The target was the bacterial cold shock-like protein CspD, a small member of a family of nucleic acid-binding proteins. The site lay on a face of its β-strands, where aromatic side chains are bordered by charged loops. All structures and outcomes described here came from computational modelling and remain plausible predictions that no experiment has checked.

The target sequence was: MQTGKVKWFNNAKGFGFIIADEGPDEDLFAHYSAIQTDGYKSLKAGQLVKFETTPGPKGVHAVNIVPL

The starting binder was a nanobody of 125 residues: QVQLVESGGGVVQTGDSLMLSCTVSGHTRYILALGWFRQTPRKQREFVAAIEVYIDSLIYGNSVKGRFTVSRDNAKNMVYLRMNSLKPEDTAVYFCAVKLPHSEADFGVEDFDYWGQGTQVTVSS

This is the structural model for those sequences.
Amino acid sequence: MQTGKVKWFNNAKGFGFIIADEGPDEDLFAHYSAIQTDGYKSLKAGQLVKFETTPGPKGVHAVNIVPL
Amino acid sequence: QVQLVESGGGVVQTGDSLMLSCTVSGHTRYILALGWFRQTPRKQREFVAAIEVYIDSLIYGNSVKGRFTVSRDNAKNMVYLRMNSLKPEDTAVYFCAVKLPHSEADFGVEDFDYWGQGTQVTVSS
Repeated sequence: MQTGKVKWFNNAKGFGFIIADEGPDEDLFAHYSAIQTDGYKSLKAGQLVKFETTPGPKGVHAVNIVPL
Repeated sequence: QVQLVESGGGVVQTGDSLMLSCTVSGHTRYILALGWFRQTPRKQREFVAAIEVYIDSLIYGNSVKGRFTVSRDNAKNMVYLRMNSLKPEDTAVYFCAVKLPHSEADFGVEDFDYWGQGTQVTVSS
């Protein structure tokens, strides 16, 4: 698992992007279903997170996202 | 580093249909939205339609809703605008545009990062 920060997240649309603390400066797609919380699945700009990455045709996706 | 080339413009009659195409090339990963805008002389570019790539959402401007359809072909890196029931008011230069994930801002002209050179559509009365 790696760490990063939420760039922005649209709670109404259920997606946003994460920037990893280390590695390439690329936008990592974050869908609300990848957020690992017990309650309402949301993120906000600047939120610190742990996550994993998986490649995709539209770019790298963040998965197993844990708000810190 | 995204290049956009529109095609399919021309002169048509009121009530006709026309399909515009846009070839998207270069660094095409991480595209947030693919859009169409149009511009008449002395006016700002007007939003026409867009695809939100990650959620496959289609968005239309009020003046074209129900008449125009935006779509894409990922295998060919193409985006399309099918225009039905064309009116003289649809006469404009049509631009294809790409939005990157810099912000969650809406679909205004200032929110898109790369633009094509445009293709003219002229609808005769």

Both chains are numbered sequentially, without an antibody numbering scheme. At the start, binder residues L32, Y54, I55, P101 and E104 covered the target's aromatic patch of W8, F15, F17 and F29. Around it, the binder's Y30 met the target's E26 and D27, its E52 paired with K13, and its V53 lay against K58. Each trial was compared with the baseline, the best design up to that point.

The first trial, S103T in CDR3, left predicted binding unchanged. Serine only grazed the target's W8, and threonine, with its extra methyl group, did the same. The starting design remained the baseline.

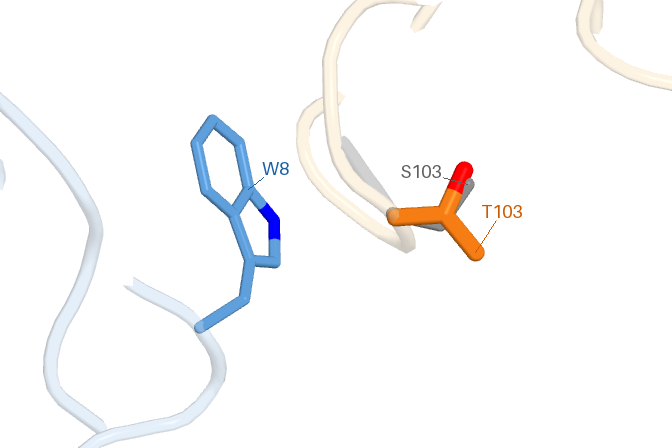
S103T beside the target's W8, with the old side chain in gray, the new one in orange and target residues in blue. The close-ups each come from a single predicted structure, whose polar contacts are dashed; the description keeps to bonds found in a majority of the models.

D56S in CDR2 was predicted to be tolerated, without gain, and was not kept. The aspartate had made marginal contact with the target's K58, and serine made no steady contact, so little appeared to be at stake.

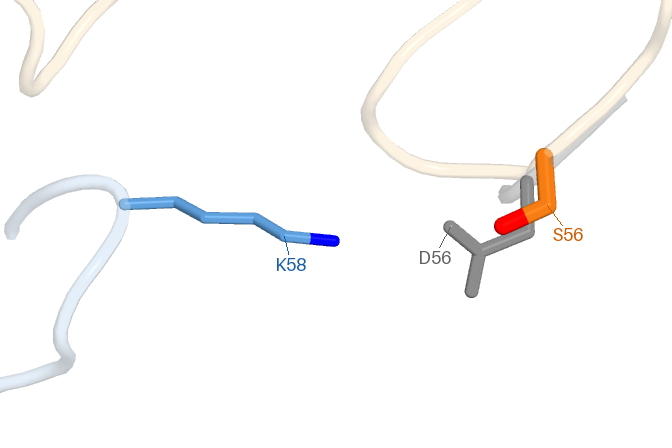
D56S with the target's K58.

E52W+V53Y underperformed in silico. In CDR2, E52 had formed a salt bridge with the target's K13, while V53 rested against K58 and hydrogen-bonded to it through the backbone. The variant could not be placed reliably on the target. Lost charge pairing or crowding by the larger rings could have been responsible.

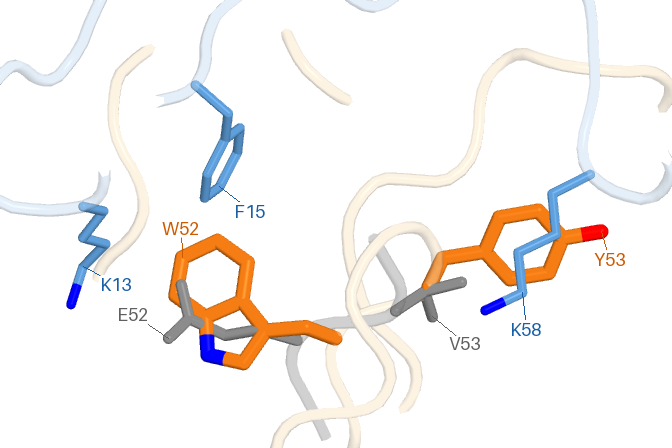
E52W+V53Y with the target's K13, F15 and K58.

With Y30N+Y54T, predicted binding was greatly reduced. Y30 in CDR1 had lain against the target's E26, D27 and G59 and hydrogen-bonded to E26. Y54 in CDR2 had packed against F17, F29 and K58, with a hydrogen bond to the K58 backbone. No dependable complex emerged once both rings were gone, and this trial alone could not apportion the loss.

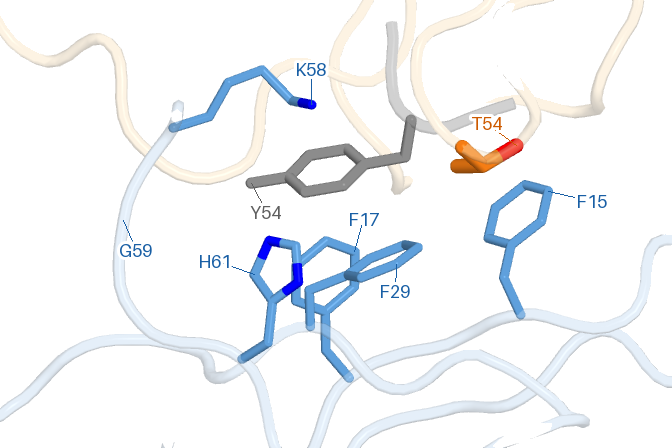
Y54T with target residues including F17, F29 and K58.

Y30S+Y54S was also predicted to bind worse. Serine kept a hydroxyl group at each position but offered neither the reach nor the flat surface of tyrosine, and the binding arrangement was again uncertain.

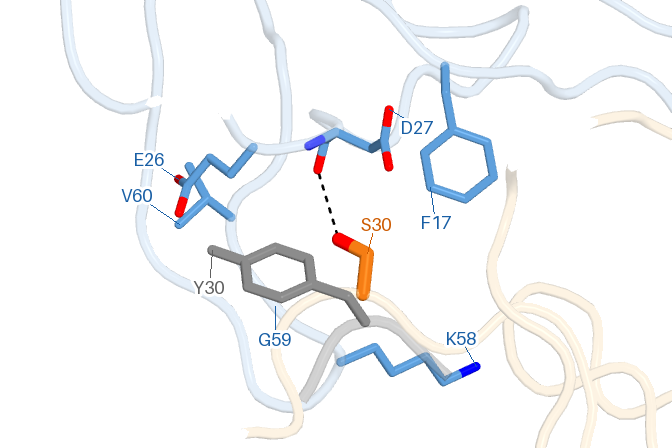
Y30S with target residues including E26, D27 and G59.

E52A weakened the modelled interaction. Alanine could neither pair with the target's K13 nor extend far along its side chain, and no convincing complex was obtained. As a single mutation, it suggested that the glutamate helped to anchor this edge of the interface.

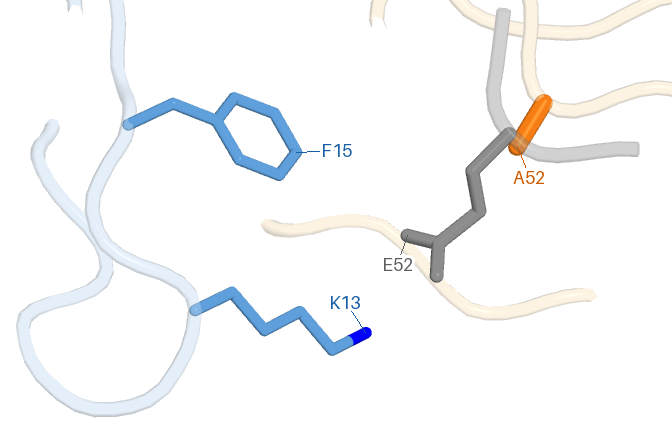
E52A with the target's K13 and F15.

Y30N alone outperformed the baseline in silico by a wide margin. Asparagine gave up the tyrosine's packing and its hydrogen bond to the target's E26, bonded instead to the D27 backbone, and preserved the backbone-to-backbone hydrogen bond with K58. The binder's neighbouring R29 gained a hydrogen bond to the backbone of G56. A compact amide apparently let CDR1 settle better against the target's loops. The result also pointed to Y54T as the damaging part of the earlier Y30N+Y54T pair. Y30N was carried forward as the new baseline.

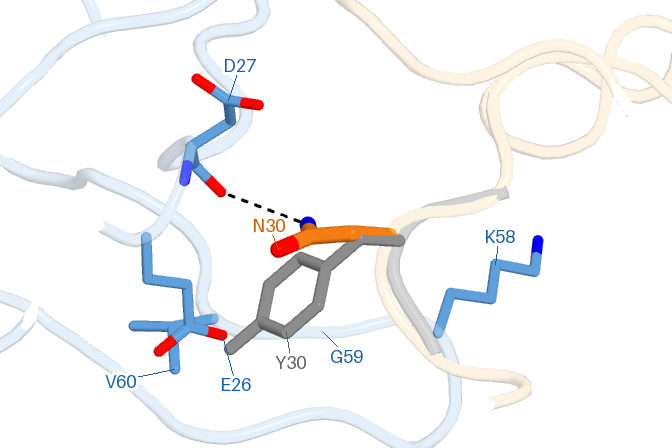
Y30N with target residues including E26, D27 and K58.

For I31L+E104G, predicted binding was reduced. Position 31 in CDR1 went from no steady contact to a slight touch on the target's K58. In CDR3, E104 had packed on W8 and hydrogen-bonded to N10, whereas glycine scarcely reached W8. The binder's Y54 and A105 gained some packing, but P101 lost its backbone hydrogen bond to K7. Removing the glutamate was the likelier cause, although it was not tested separately.

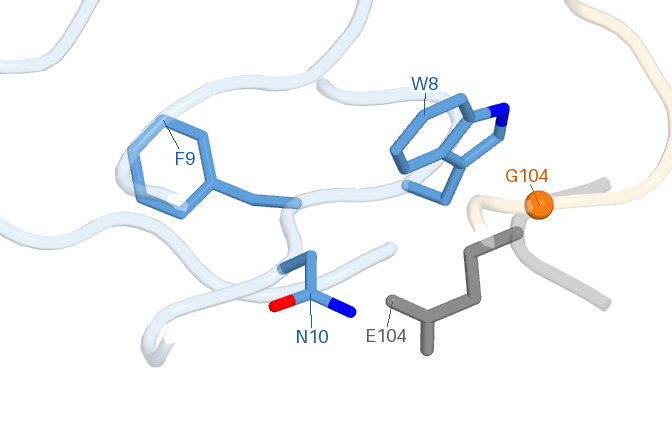
E104G with the target's W8, F9 and N10.

R29E+N30D+P101V was predicted to be damaging. R29 had formed a salt bridge with the target's E26 as well as its bond to G56, and glutamate kept neither. Aspartate at position 30 lost the asparagine's hydrogen bonds and put a negative charge near D27. Valine at 101 retained the proline's packing on F17 and D27 and its backbone bond to W8, though not that to K7. Repulsion between the newly acidic CDR1 and the target's acidic loop was a plausible explanation.

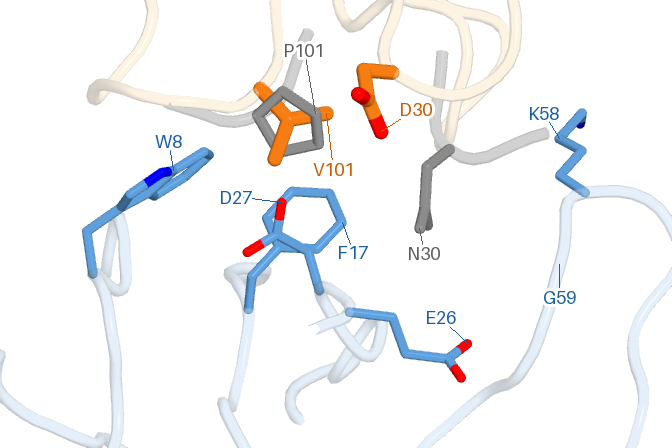
P101V+N30D with target residues including W8, F17 and D27.

The modelled interaction became far weaker with Y54S+P101L, which yielded no trustworthy complex. Serine again removed the ring that lay against the target's F17 and F29. Leucine replaced a rigid proline on F17 and D27 and may also have disturbed CDR3.

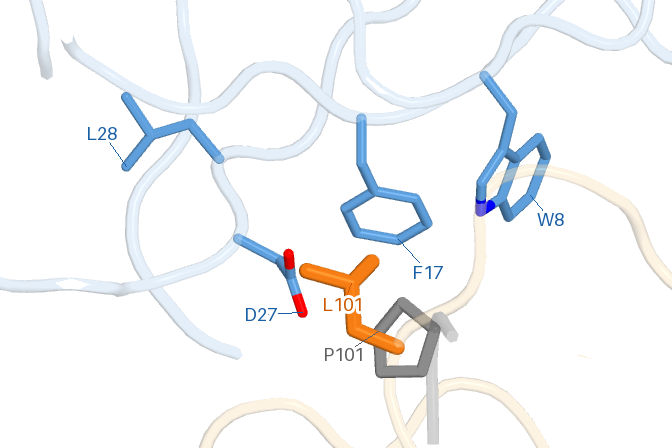
P101L, with the variant laid onto the earlier design's pose, beside target residues including W8, F17 and D27.

R29L made no appreciable difference to predicted binding and was not retained. Leucine traded the arginine's polar contacts with the target's E26 and G56 for packing on K58 and G59, while packing on K13 passed from the binder's E52 to I55. The salt bridge at position 29 thus seemed replaceable by nonpolar contact.

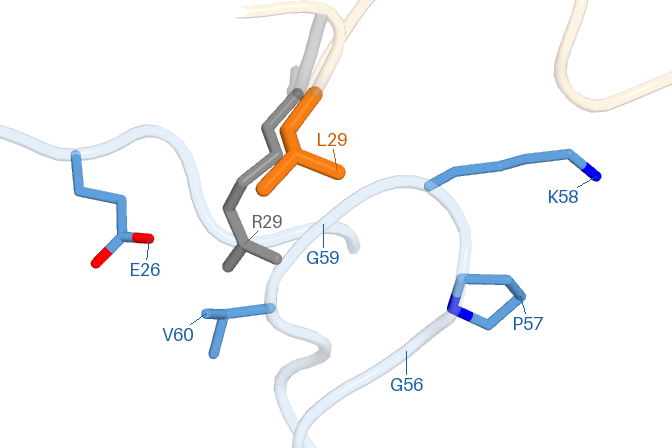
R29L with target residues including E26, G56, K58 and G59.

R29Y+H102W was predicted to bind worse. Tyrosine also forfeited the arginine's polar contacts, but packed only on the target's G59. In CDR3, tryptophan brushed K7 and W8 just as histidine had. The added aromatic bulk found little to cover, although the contacts did not show which mutation was at fault.

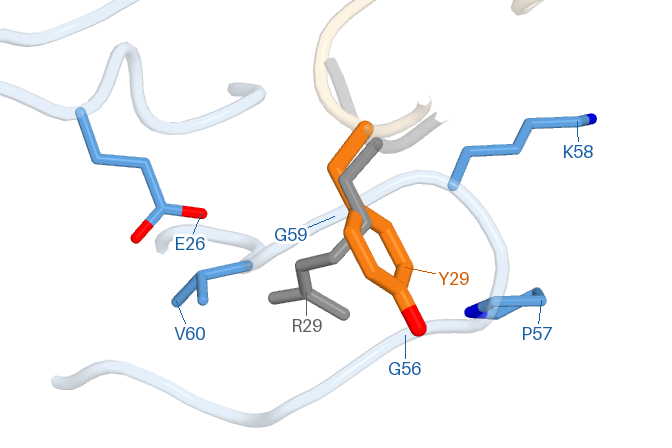
R29Y with target residues including E26, G56 and G59.

L32I+Y54R+P101S underperformed severely in silico, leaving the binder's placement unresolved. L32 in CDR1 had packed against the target's W8, F15 and F17, and isoleucine altered its shape. Arginine and serine brought polar groups to the other positions that covered F17. Disrupted packing across the aromatic patch probably accounted for the result.

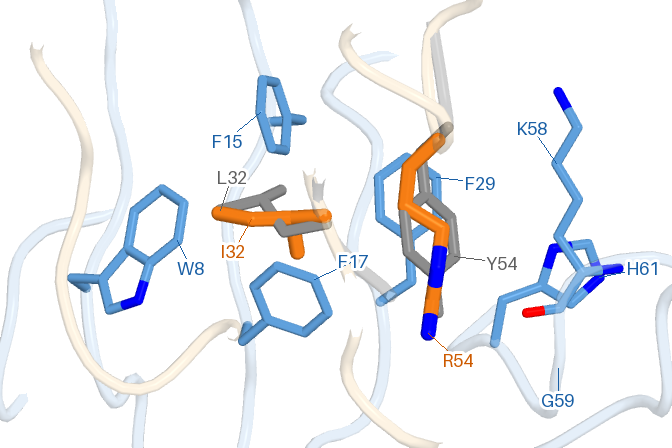
Y54R+L32I with target residues including W8, F15, F17 and F29.

Y54F+L100R+A105P improved predicted binding. Phenylalanine lost the tyrosine's hydrogen bond to the target's K58 backbone but kept its packing and added G59, suggesting that the ring mattered more than the hydroxyl. In CDR3, position 100 made no steady contact before or after, whereas proline at 105 packed on W8, N10, K13 and F15, which alanine had not engaged. Elsewhere, the binder's I55 reached F29, S103 gained a backbone hydrogen bond to W8, N30 shifted its bond from the backbone of D27 to the side chain, and P101 lost its bond to K7. Fuller coverage of the aromatic patch was a likely reason, though no mutation could be credited alone. All three entered the baseline.

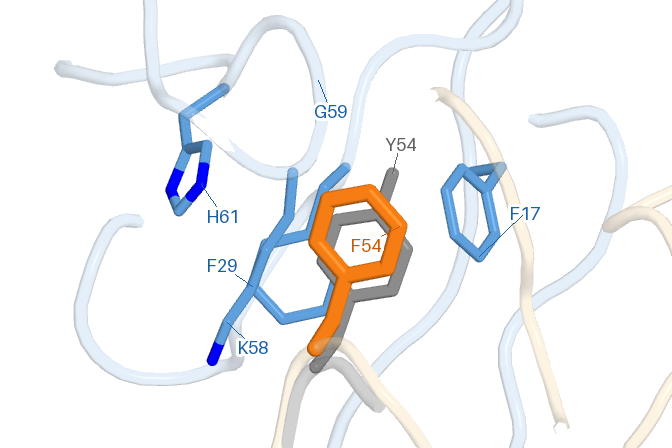
Y54F with target residues including F17, F29, K58 and G59.

T28I+L32N+P105Y sharply reduced predicted binding. Position 28 in CDR1 stayed clear of the target. Polar asparagine at 32 only skimmed the target's W8, F15 and F17, and tyrosine at 105 kept none of the proline's packing. The binder's N30 lost its backbone bond with K58 and E104 its bond to N10, although backbone bonds to D27 and K7 returned. The loss of close nonpolar contact around W8 and F15 offered the simplest explanation.

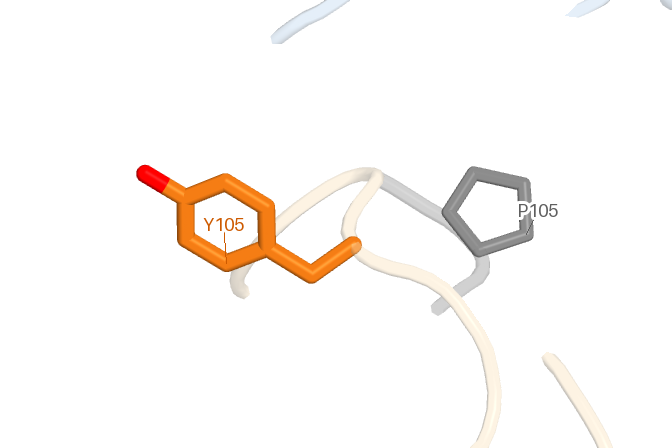
P105Y, with the old binder laid onto the new pose and no target residue near enough to be drawn.

E52H was predicted to be highly damaging and gave no reliable complex. Histidine is polar but cannot supply a negative charge to the target's K13. Together with E52A, this supported a need for the salt bridge.

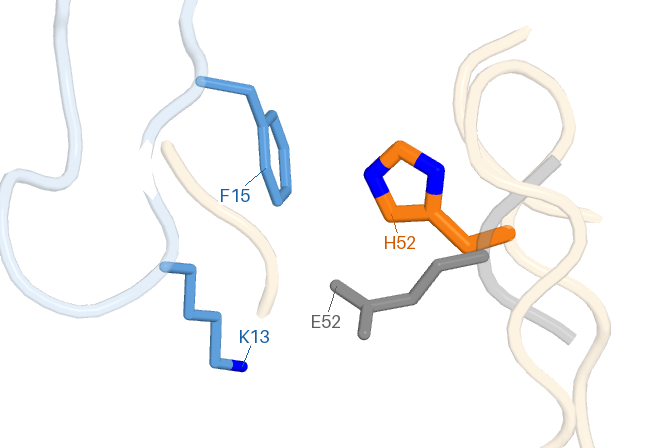
E52H with the target's K13 and F15.

A33I+D106A strengthened the modelled interaction, and both mutations joined the baseline. Neither position 33 in CDR1 nor position 106 in CDR3 made steady contact with the target before or after, so the contacts did not explain the gain. An indirect effect on loop shape was possible.

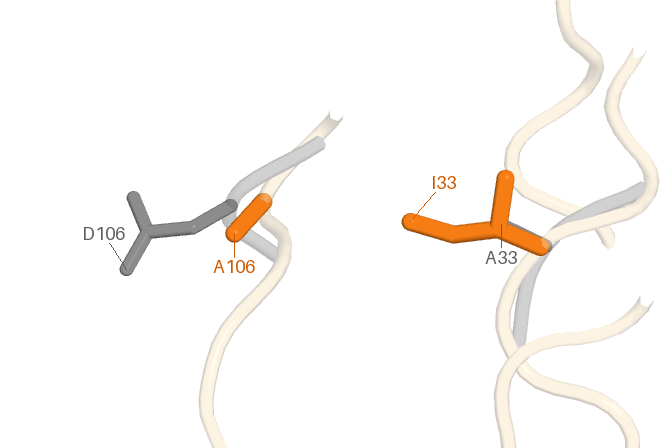
A33I+D106A, with no target residue near enough to be drawn.

L32R+V53I+D56N was predicted to bind far worse, and no credible arrangement was found. Arginine put a long, charged side chain where leucine had fitted against the target's W8, F15 and F17. Isoleucine enlarged the residue beside K58, and asparagine removed the salt bridge that D56 formed with K58 in this baseline. The charge at position 32 was the most likely cause, but it was not isolated.

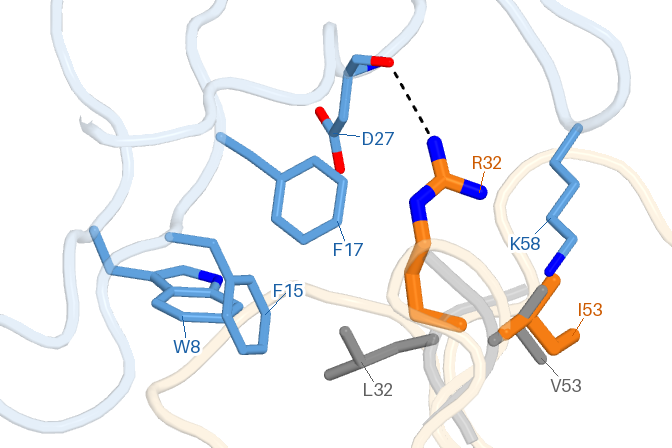
L32R+V53I with target residues including W8, F15, F17 and K58.

The best design overall carried Y30N+A33I+Y54F+L100R+A105P+D106A. It had a confidently modelled interface and far outperformed the starting design in silico.

Its sequence was: QVQLVESGGGVVQTGDSLMLSCTVSGHTRNILILGWFRQTPRKQREFVAAIEVFIDSLIYGNSVKGRFTVSRDNAKNMVYLRMNSLKPEDTAVYFCAVKRPHSEPAFGVEDFDYWGQGTQVTVSS

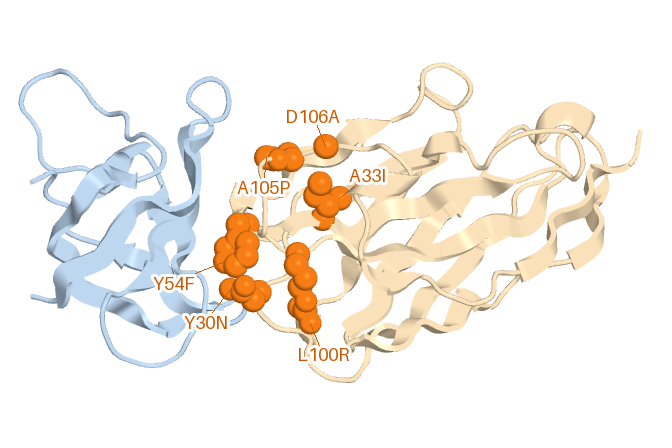
The whole final complex, with the target in pale blue, the binder in pale orange and side chains that differ from the start as orange spheres.

Taken together, the predictions favored close, nonpolar coverage of the target's W8, F15, F17 and F29, provided by the binder's leucine at 32, an aromatic ring at 54, isoleucine at 55 and prolines at 101 and 105. Several of these preferences rested on combined mutations, and position 55 was never varied. At the rim, they favored glutamate at 52 opposite the target's K13, a compact neutral amide at 30 beside D27, and probably glutamate at 104 against W8 and N10. Position 29 accepted arginine or leucine. The changes to avoid were loss of the acid at 52 and, on less direct evidence, loss of the ring at 54, polar or charged residues at 32, a bulky ring at 105, and negative charge facing the target's E26 and D27.